# Mutations in a minibinder designed against a Sigma-70 family RNA polymerase sigma factor

Target, a sigma factor sequence from Actinoplanes italicus (possibly a single domain): MPDVRVDSVDGPVTQRAAMLSALSALTSRQRAVIVLRFFCDLSVEQAAVELNCTAGTVKSQTSKALQAMRTAMTGEEAEVHRG

Starting binder, 63 residues: MISARELEIILFIAAMLLVENMPSSEKKKRITKRAEKKMEYKRGQNPEIFDEAFELYKEILEQ

A model of the two together, with the target as the first chain:
Amino acid sequence: MPDVRVDSVDGPVTQRAAMLSALSALTSRQRAVIVLRFFCDLSVEQAAVELNCTAGTVKSQTSKALQAMRTAMTGEEAEVHRG
Amino acid sequence: MISARELEIILFIAAMLLVENMPSSEKKKRITKRAEKKMEYKRGQNPEIFDEAFELYKEILEQ
Repeated sequence: MPDVRVDSVDGPVTQRAAMLSALSALTSRQRAVIVLRFFCDLSVEQAAVELNCTAGTVKSQTSKALQAMRTAMTGEEAEVHRG
Repeated sequence: MISARELEIILFIAAMLLVENMPSSEKKKRITKRAEKKMEYKRGQNPEIFDEAFELYKEILEQ
């Protein structure tokens, strides 16, 4: 029950390291997916065509990429909640 | 939580890496060309975010 981790502050050093870590956590496929989806504003289906994969693959790679970035940027460990 | 600003910086860097590091193929050239066009537009909209992303991108390249 101890809250030893605090999502603390956006110090310049911490923020830079977190962003580098987030980028390092992504595969080249995941980077391509998030760029096409969120930078280029393509739909799931359009990104699937561009990457020659299924819409399901685009969805799963997007979810994995967003989660990896969130984990790296918030300082949260990849703690899995098990009920 | 990731701020919108941080996310935008990360997306810019991811686009820069995509353009620089993709293997050459016709599919990859089309993807990078699309990303380059969008980057040029977004740079004009938010040059300070581009500058921040580019500084961090240069650090990645120097590793």

The site was largely helical. Binder helix 1 lay along a mostly hydrophobic target surface that included M19, L23, I34, V35, F38 and F39. Helix 2 met target F39, C40 and the acidic D41 and E50, and helix 3 reached target R16, M19 and L20. The binder's N-terminal loop lay near target M69, R70 and M73.

All structures and binding effects were computed rather than measured, and they may be mistaken. Each mutant was made from the working design, meaning the best design up to that point. Mutations always refer to the binder, and target residues are identified as such.

## 1. I31L/K38F

The predicted binding outcome for I31L/K38F, relative to the starting design, was a large loss. In helix 2, K38 had lain against target F39 and C40 and formed a salt bridge with target D41. Phenylalanine kept the nonpolar contacts but could not pair with the carboxylate. Position 31 moved from target E50 to L36, and binder L18 lost target A32. The missing charge pair was a plausible cause, although neither mutation was tested alone.

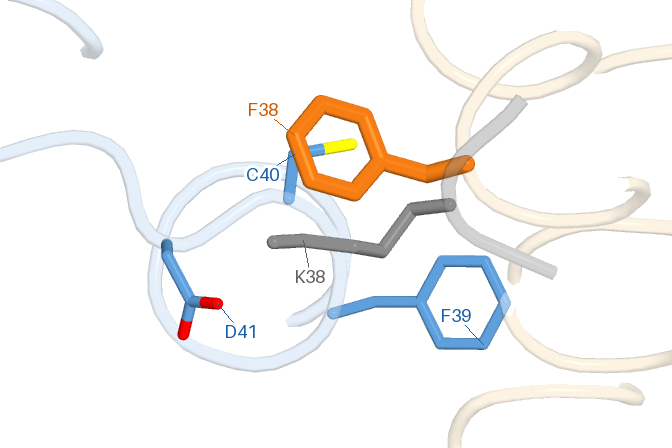
K38F beside target F39, C40 and D41, with the old side chain in gray, the new one in orange and target residues in blue. Dashes in these pictures mark polar contacts in a single prediction; the text follows the consensus of the predictions, so the two can differ.

## 2. R30Q/L56Q

R30Q/L56Q was predicted to be a much poorer binder than the working design. R30 in helix 2 had paired with target E50, and L56 in helix 3 had rested on target R16, M19 and L20. The mutant could not be placed reliably, so its contacts were unknown. Removing a charge in one helix and putting a polar amide on a greasy patch in another may have weakened both attachments.

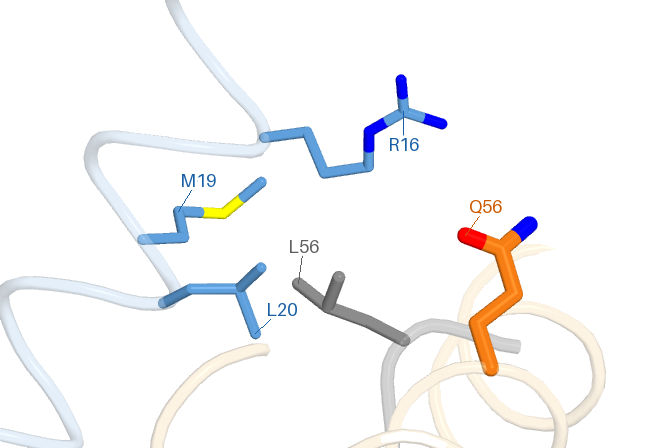
L56Q near target R16, M19 and L20, with the mutant laid onto the earlier design's pose.

## 3. L11M/L56A

L11M/L56A pushed predicted binding downward. In helix 1, methionine retained the leucine's contacts with target I34, F38 and F39. Alanine at 56, however, only grazed target R16 and no longer reached M19 or L20. Elsewhere, binder I31 gained target L36, while I2 lost target M69 and E6 lost target M73. The reduced hydrophobic cover from helix 3 seemed the likelier cause.

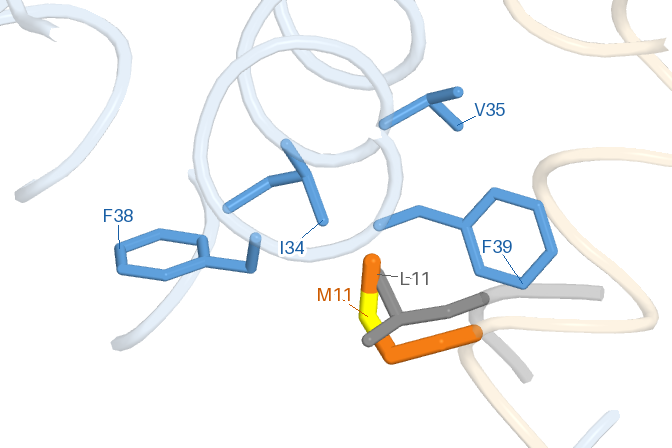
L11M among target I34, V35, F38 and F39.

## 4. R30L/I60A

For R30L/I60A, the computed outcome against the working design was a loss. L30 still touched target E50, but without a salt bridge. Shortening I60 in helix 3 removed its contact with target L20. Binder I31 again picked up target L36, which apparently did not make up for the lost charge pair and hydrophobic contact.

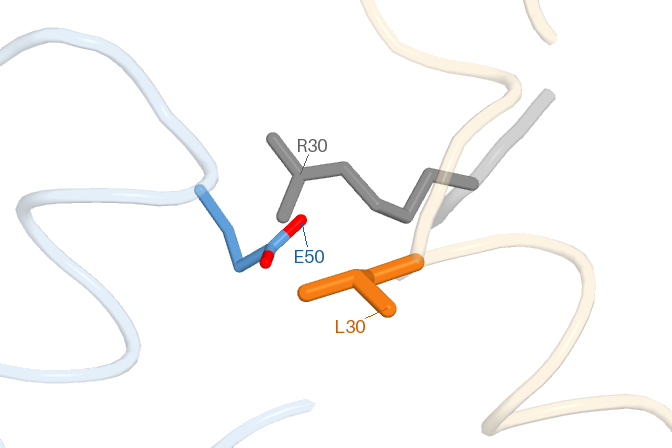
R30L next to target E50.

## 5. I10L/A35V

I10L/A35V was probably a neutral change in predicted binding. In helix 1, L10 kept the isoleucine's contacts with target M19 and L23 and added M73. In helix 2, A35 had only brushed target V35, F39 and C40, whereas valine settled against V35 and F39. These conservative changes appeared to be tolerated, but the extra contact brought no evident benefit, and the working design was retained.

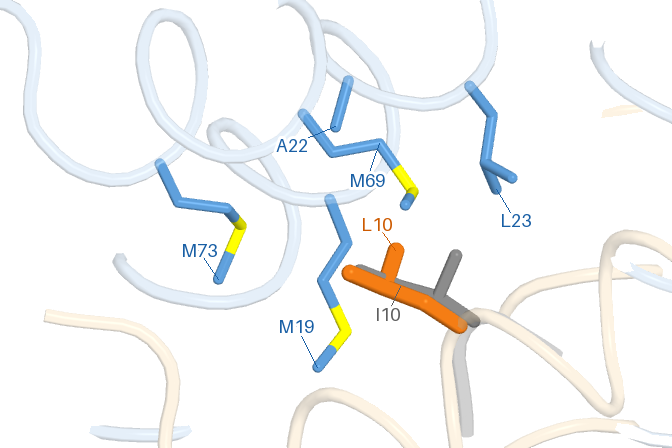
I10L with target M19, A22, L23, M69 and M73.

## 6. A14V/R30K

A14V/R30K left predicted binding essentially where it was, and the working design stood. Valine at 14 in helix 1 extended the alanine's contact with target R31 to I34 and V35, while K30 made no persistent contact in place of the salt bridge to target E50. Binder L17, L18 and I31 gained target L23, R31 and L36, respectively. Binder I2 lost target M69, and E6 lost both target M73 and its hydrogen bond to target Q15. Better hydrophobic filling may have offset these losses, or the salt bridge may have contributed little.

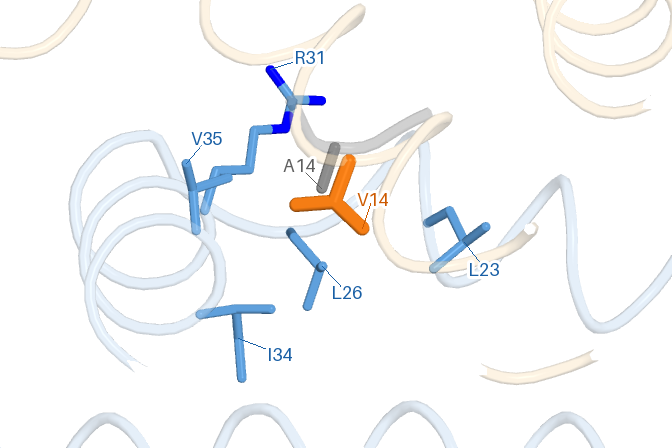
A14V with target L23, L26, R31, I34 and V35.

## 7. I10V/F12Y

Compared with the working design, I10V/F12Y gave a loss in modelled binding. Both positions lay in helix 1. V10 kept target M19 and L23 and added M73, Y12 stayed on target F39 as the phenylalanine had, and binder I31 gained target L36. The contacts did not explain the decline.

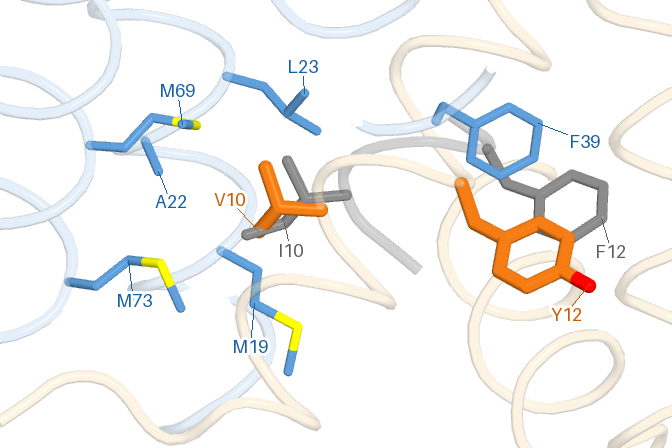
I10V and F12Y with target M19, A22, L23, F39, M69 and M73.

## 8. I31Q/K42E

I31Q/K42E was assessed computationally as a probably weaker binder. In helix 2, Q31 replaced the isoleucine's packing against target E50 with a hydrogen bond to that residue's backbone, and it also touched target L36. E42 remained against target F39, as the lysine had, and binder K38 gained a hydrogen bond to the backbone of F39. Reversing the charge near the acidic target D41 may have outweighed these gains, though the cost of a polar residue at 31 could not be separated from it.

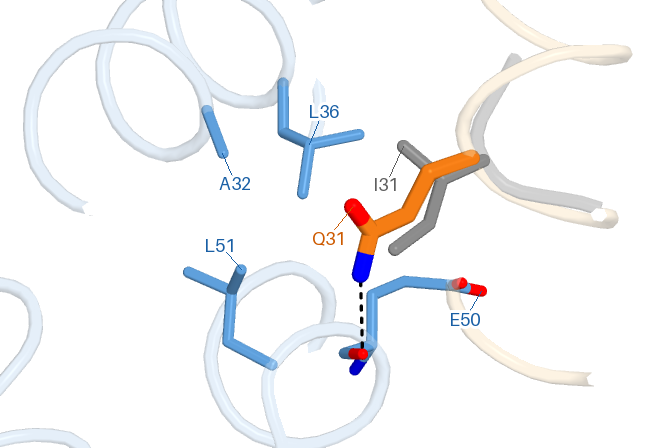
I31Q with target A32, L36, E50 and L51.

## 9. R30K/K42Y

R30K/K42Y drove predicted binding sharply downward. K30 again failed to hold target E50, and Y42 kept the lysine's contact with target F39. Because R30K had been tolerated alongside A14V, either that valine had compensated for it or the tyrosine was costly here. A bulky, uncharged ring may suit the surroundings of target D41 less well than a flexible lysine.

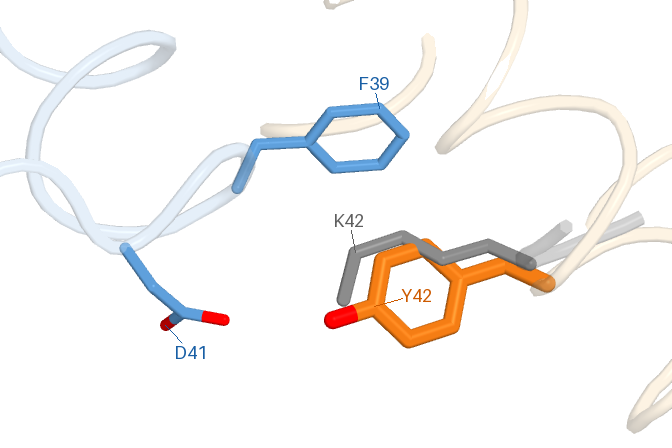
K42Y beside target F39 and D41.

## 10. F12V/I13W

The predicted result of F12V/I13W, set against the working design, was a large loss. In helix 1, F12 had contacted target F39 and I13 had contacted target L23. No dependable binding pose emerged for the mutant. Valine removed an aromatic partner for target F39, and tryptophan may have been too large for the space beside target L23.

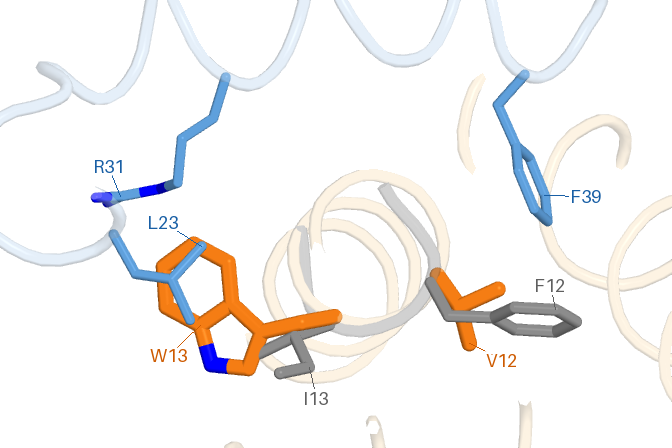
I13W and F12V with target L23, R31 and F39.

## 11. A15Y/R30H

A15Y/R30H emerged from the prediction as a much weaker binder. Y15 in helix 1 touched the same target residues as the alanine, V35 and F39, while H30 had no stable partner in place of target E50. Binder E6 lost its hydrogen bond to target Q15, L17 lost target R31, and R34 lost target C40. These scattered losses suggested that a large ring in an alanine-sized space had shifted the binder.

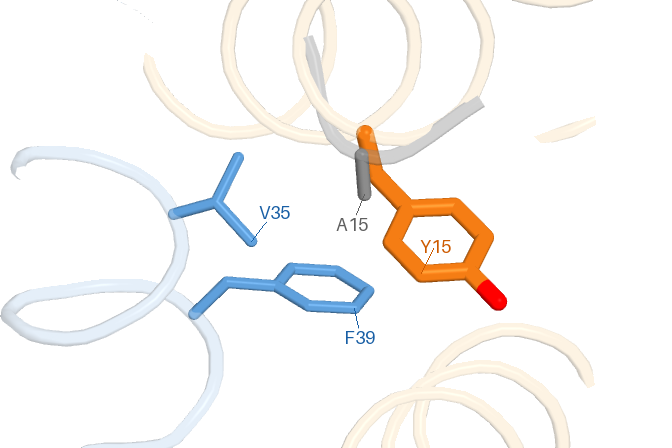
A15Y against target V35 and F39.

## 12. R30H/L56A

R30H/L56A moved expected binding downward. This time H30 formed a hydrogen bond to target E50, but a mostly neutral histidine would not reproduce the arginine's charge pair. A56 touched target R16 and gave up M19 and L20. Binder I31 gained target L36, and I2 lost target M69. Both mutants containing L56A had thus fared worse, consistent with a need for a larger hydrophobic side chain there.

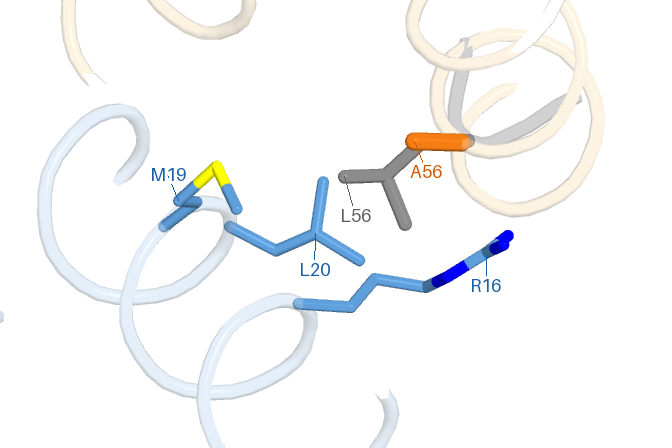
L56A with target R16, M19 and L20.

## 13. L7I/A15D

With the working design as the reference, the computed outcome for L7I/A15D was a large loss. In helix 1, L7 had made only glancing contact with target M69, while A15 had sat against target V35 and F39. The mutant's position on the target was too uncertain for contacts to be assigned. Burying a carboxylate against those nonpolar residues was a more plausible cause than the conservative change at 7.

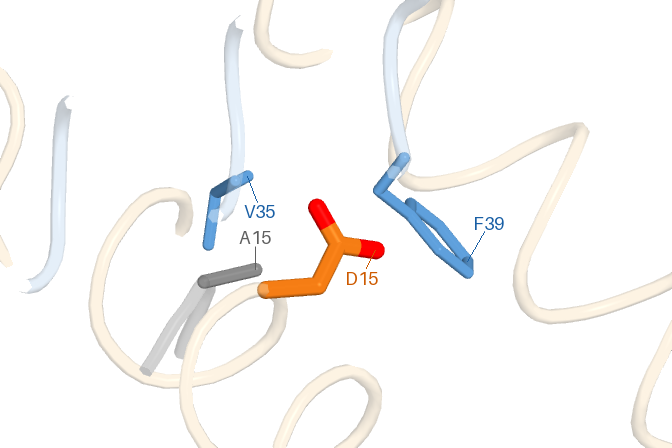
A15D beside target V35 and F39.

## 14. L11W/K42R

L11W/K42R was predicted to be a poorer binder. W11 kept target I34, F38 and F39 and reached L66 and M69. R42 retained the contact with target F39 and added a salt bridge to D41 and hydrogen bonds to the backbone of F38 and F39. Binder I31 gained target L36, while I2 lost target M69 and E6 lost target M73. The richer contacts did not account for the outcome, although the losses near the N terminus could reflect crowding by the tryptophan.

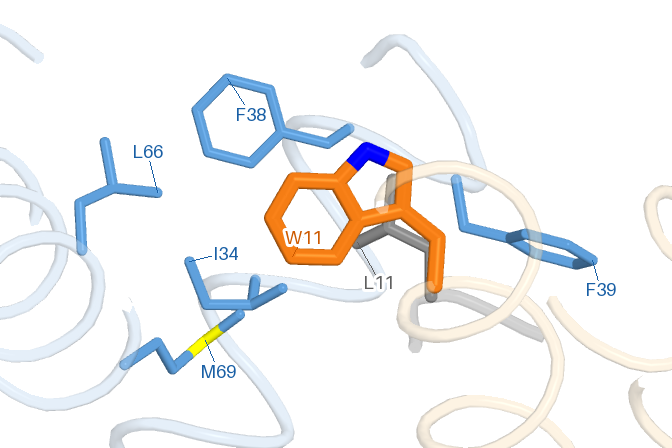
L11W with target I34, F38, F39, L66 and M69.

## 15. I13F/M39I

I13F/M39I sent predicted binding steeply downward. F13 kept target L23 and also reached L20, and I39 in helix 2 contacted target F39 as the methionine had. Binder I31 gained target L36, but E6 lost its hydrogen bond to target Q15. As with I13W, an aromatic ring at 13 accompanied a large loss, suggesting that bulk there disturbed the seating of helix 1.

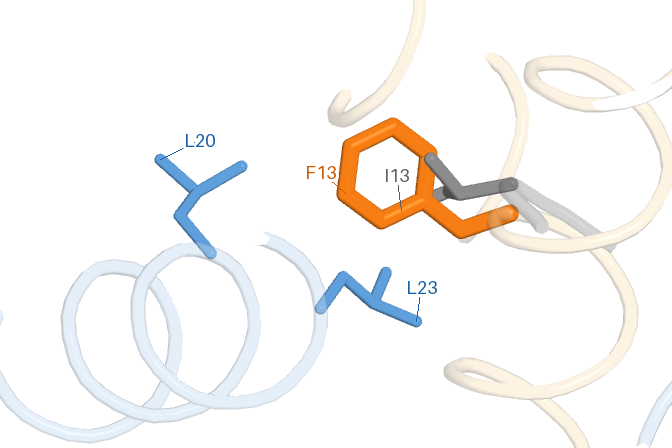
I13F next to target L20 and L23.

## 16. L7W/M39I

The predicted binding outcome for L7W/M39I, relative to the working design, was a gain. Where L7 had only skimmed target M69, tryptophan nestled against target I34, F38, L66 and M69. I39 again preserved the contact with target F39. Binder I2 lost target M69 and L11 lost target I34, both residues now touched by W7.

The broad indole ring probably filled a hydrophobic patch that leucine had left underused. Tryptophan at 11 had reached the same patch, but had replaced a leucine that was already well engaged. L7W was not tested alone, so a contribution from M39I remained possible, and its presence here pointed further toward I13F as the liability in mutant 15. Both mutations were carried forward in the new working design.

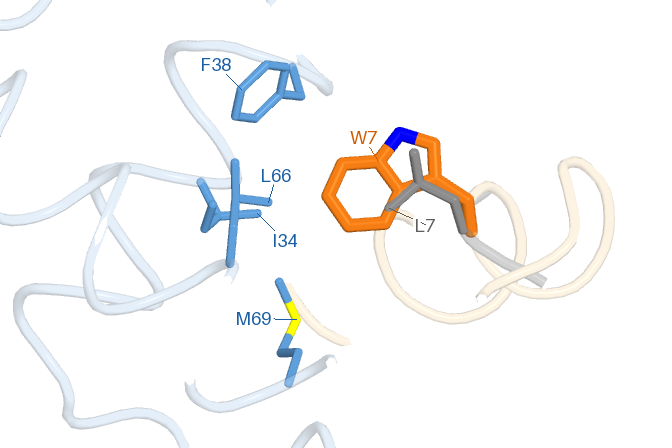
L7W with target I34, F38, L66 and M69.

## 17. M1S/K28G

M1S/K28G was computed to be a probably better binder than the L7W/M39I working design. In the N-terminal loop, M1 had lightly touched target T74 and E77, and serine brushed only T74. Position 28 in helix 2 had no lasting target contact as either lysine or glycine. The contacts offered no explanation for the improvement. Both mutations were retained.

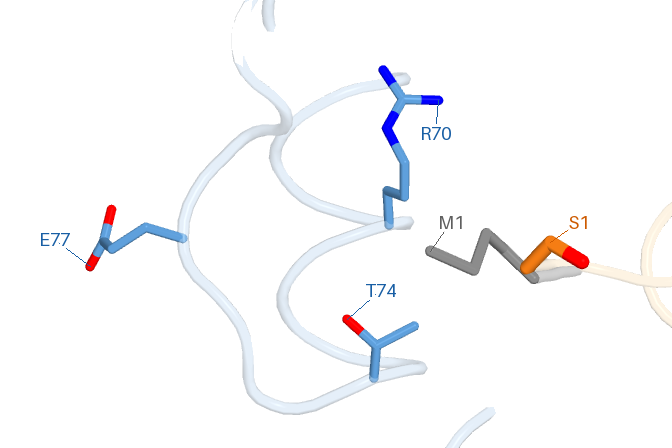
M1S near target R70, T74 and E77.

## Final design

The best design overall carried M1S/L7W/K28G/M39I. Its predicted binding was far better than that of the starting design, and its interface was modelled with confidence.

Final binder: SISAREWEIILFIAAMLLVENMPSSEKGKRITKRAEKKIEYKRGQNPEIFDEAFELYKEILEQ

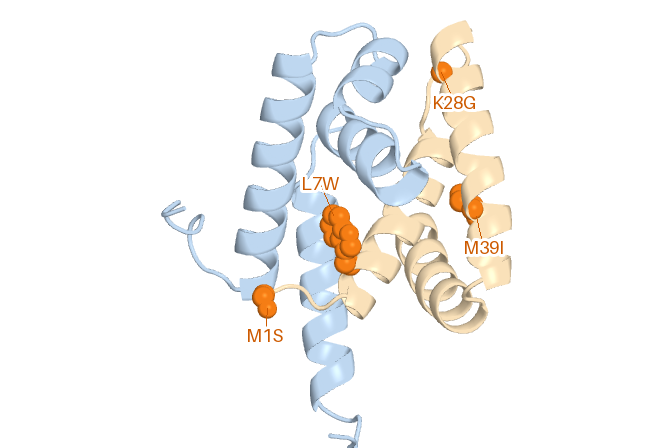
The final complex, with the target in pale blue, the binder in pale orange and side chains that differ from the start as orange spheres.

## What the predictions favored

Because mutations were made in pairs, preferences at single positions were inferences. The predictions favored a closely fitted hydrophobic face on helix 1, with a large aromatic residue at 7 against target F38, L66 and M69. Medium aliphatic residues suited positions 10 and 13 near target L23, and leucine suited 11. F12, L17 and L18 completed this face, along with a small nonpolar residue at 14 and alanine at 15 against target V35 and F39. At its edge, E6 formed a hydrogen bond to target Q15.

On helix 2, the favored arrangement kept positive charge facing the target's acidic residues, with R30 and R34 at target E50 and K38 at target D41. Lysine at 42 and isoleucine at 39 lay against target F39. On helix 3, the predictions favored full-sized hydrophobic residues at 56 and 60, near target R16 and L20, with E59 paired to R16.

The changes to avoid were aromatic bulk at 13, a large or charged residue at 15, shortened or polar side chains on the hydrophobic face of helix 3, and removal of positive charge from the target-facing side of helix 2. Additional contacts alone were an unreliable guide to predicted binding.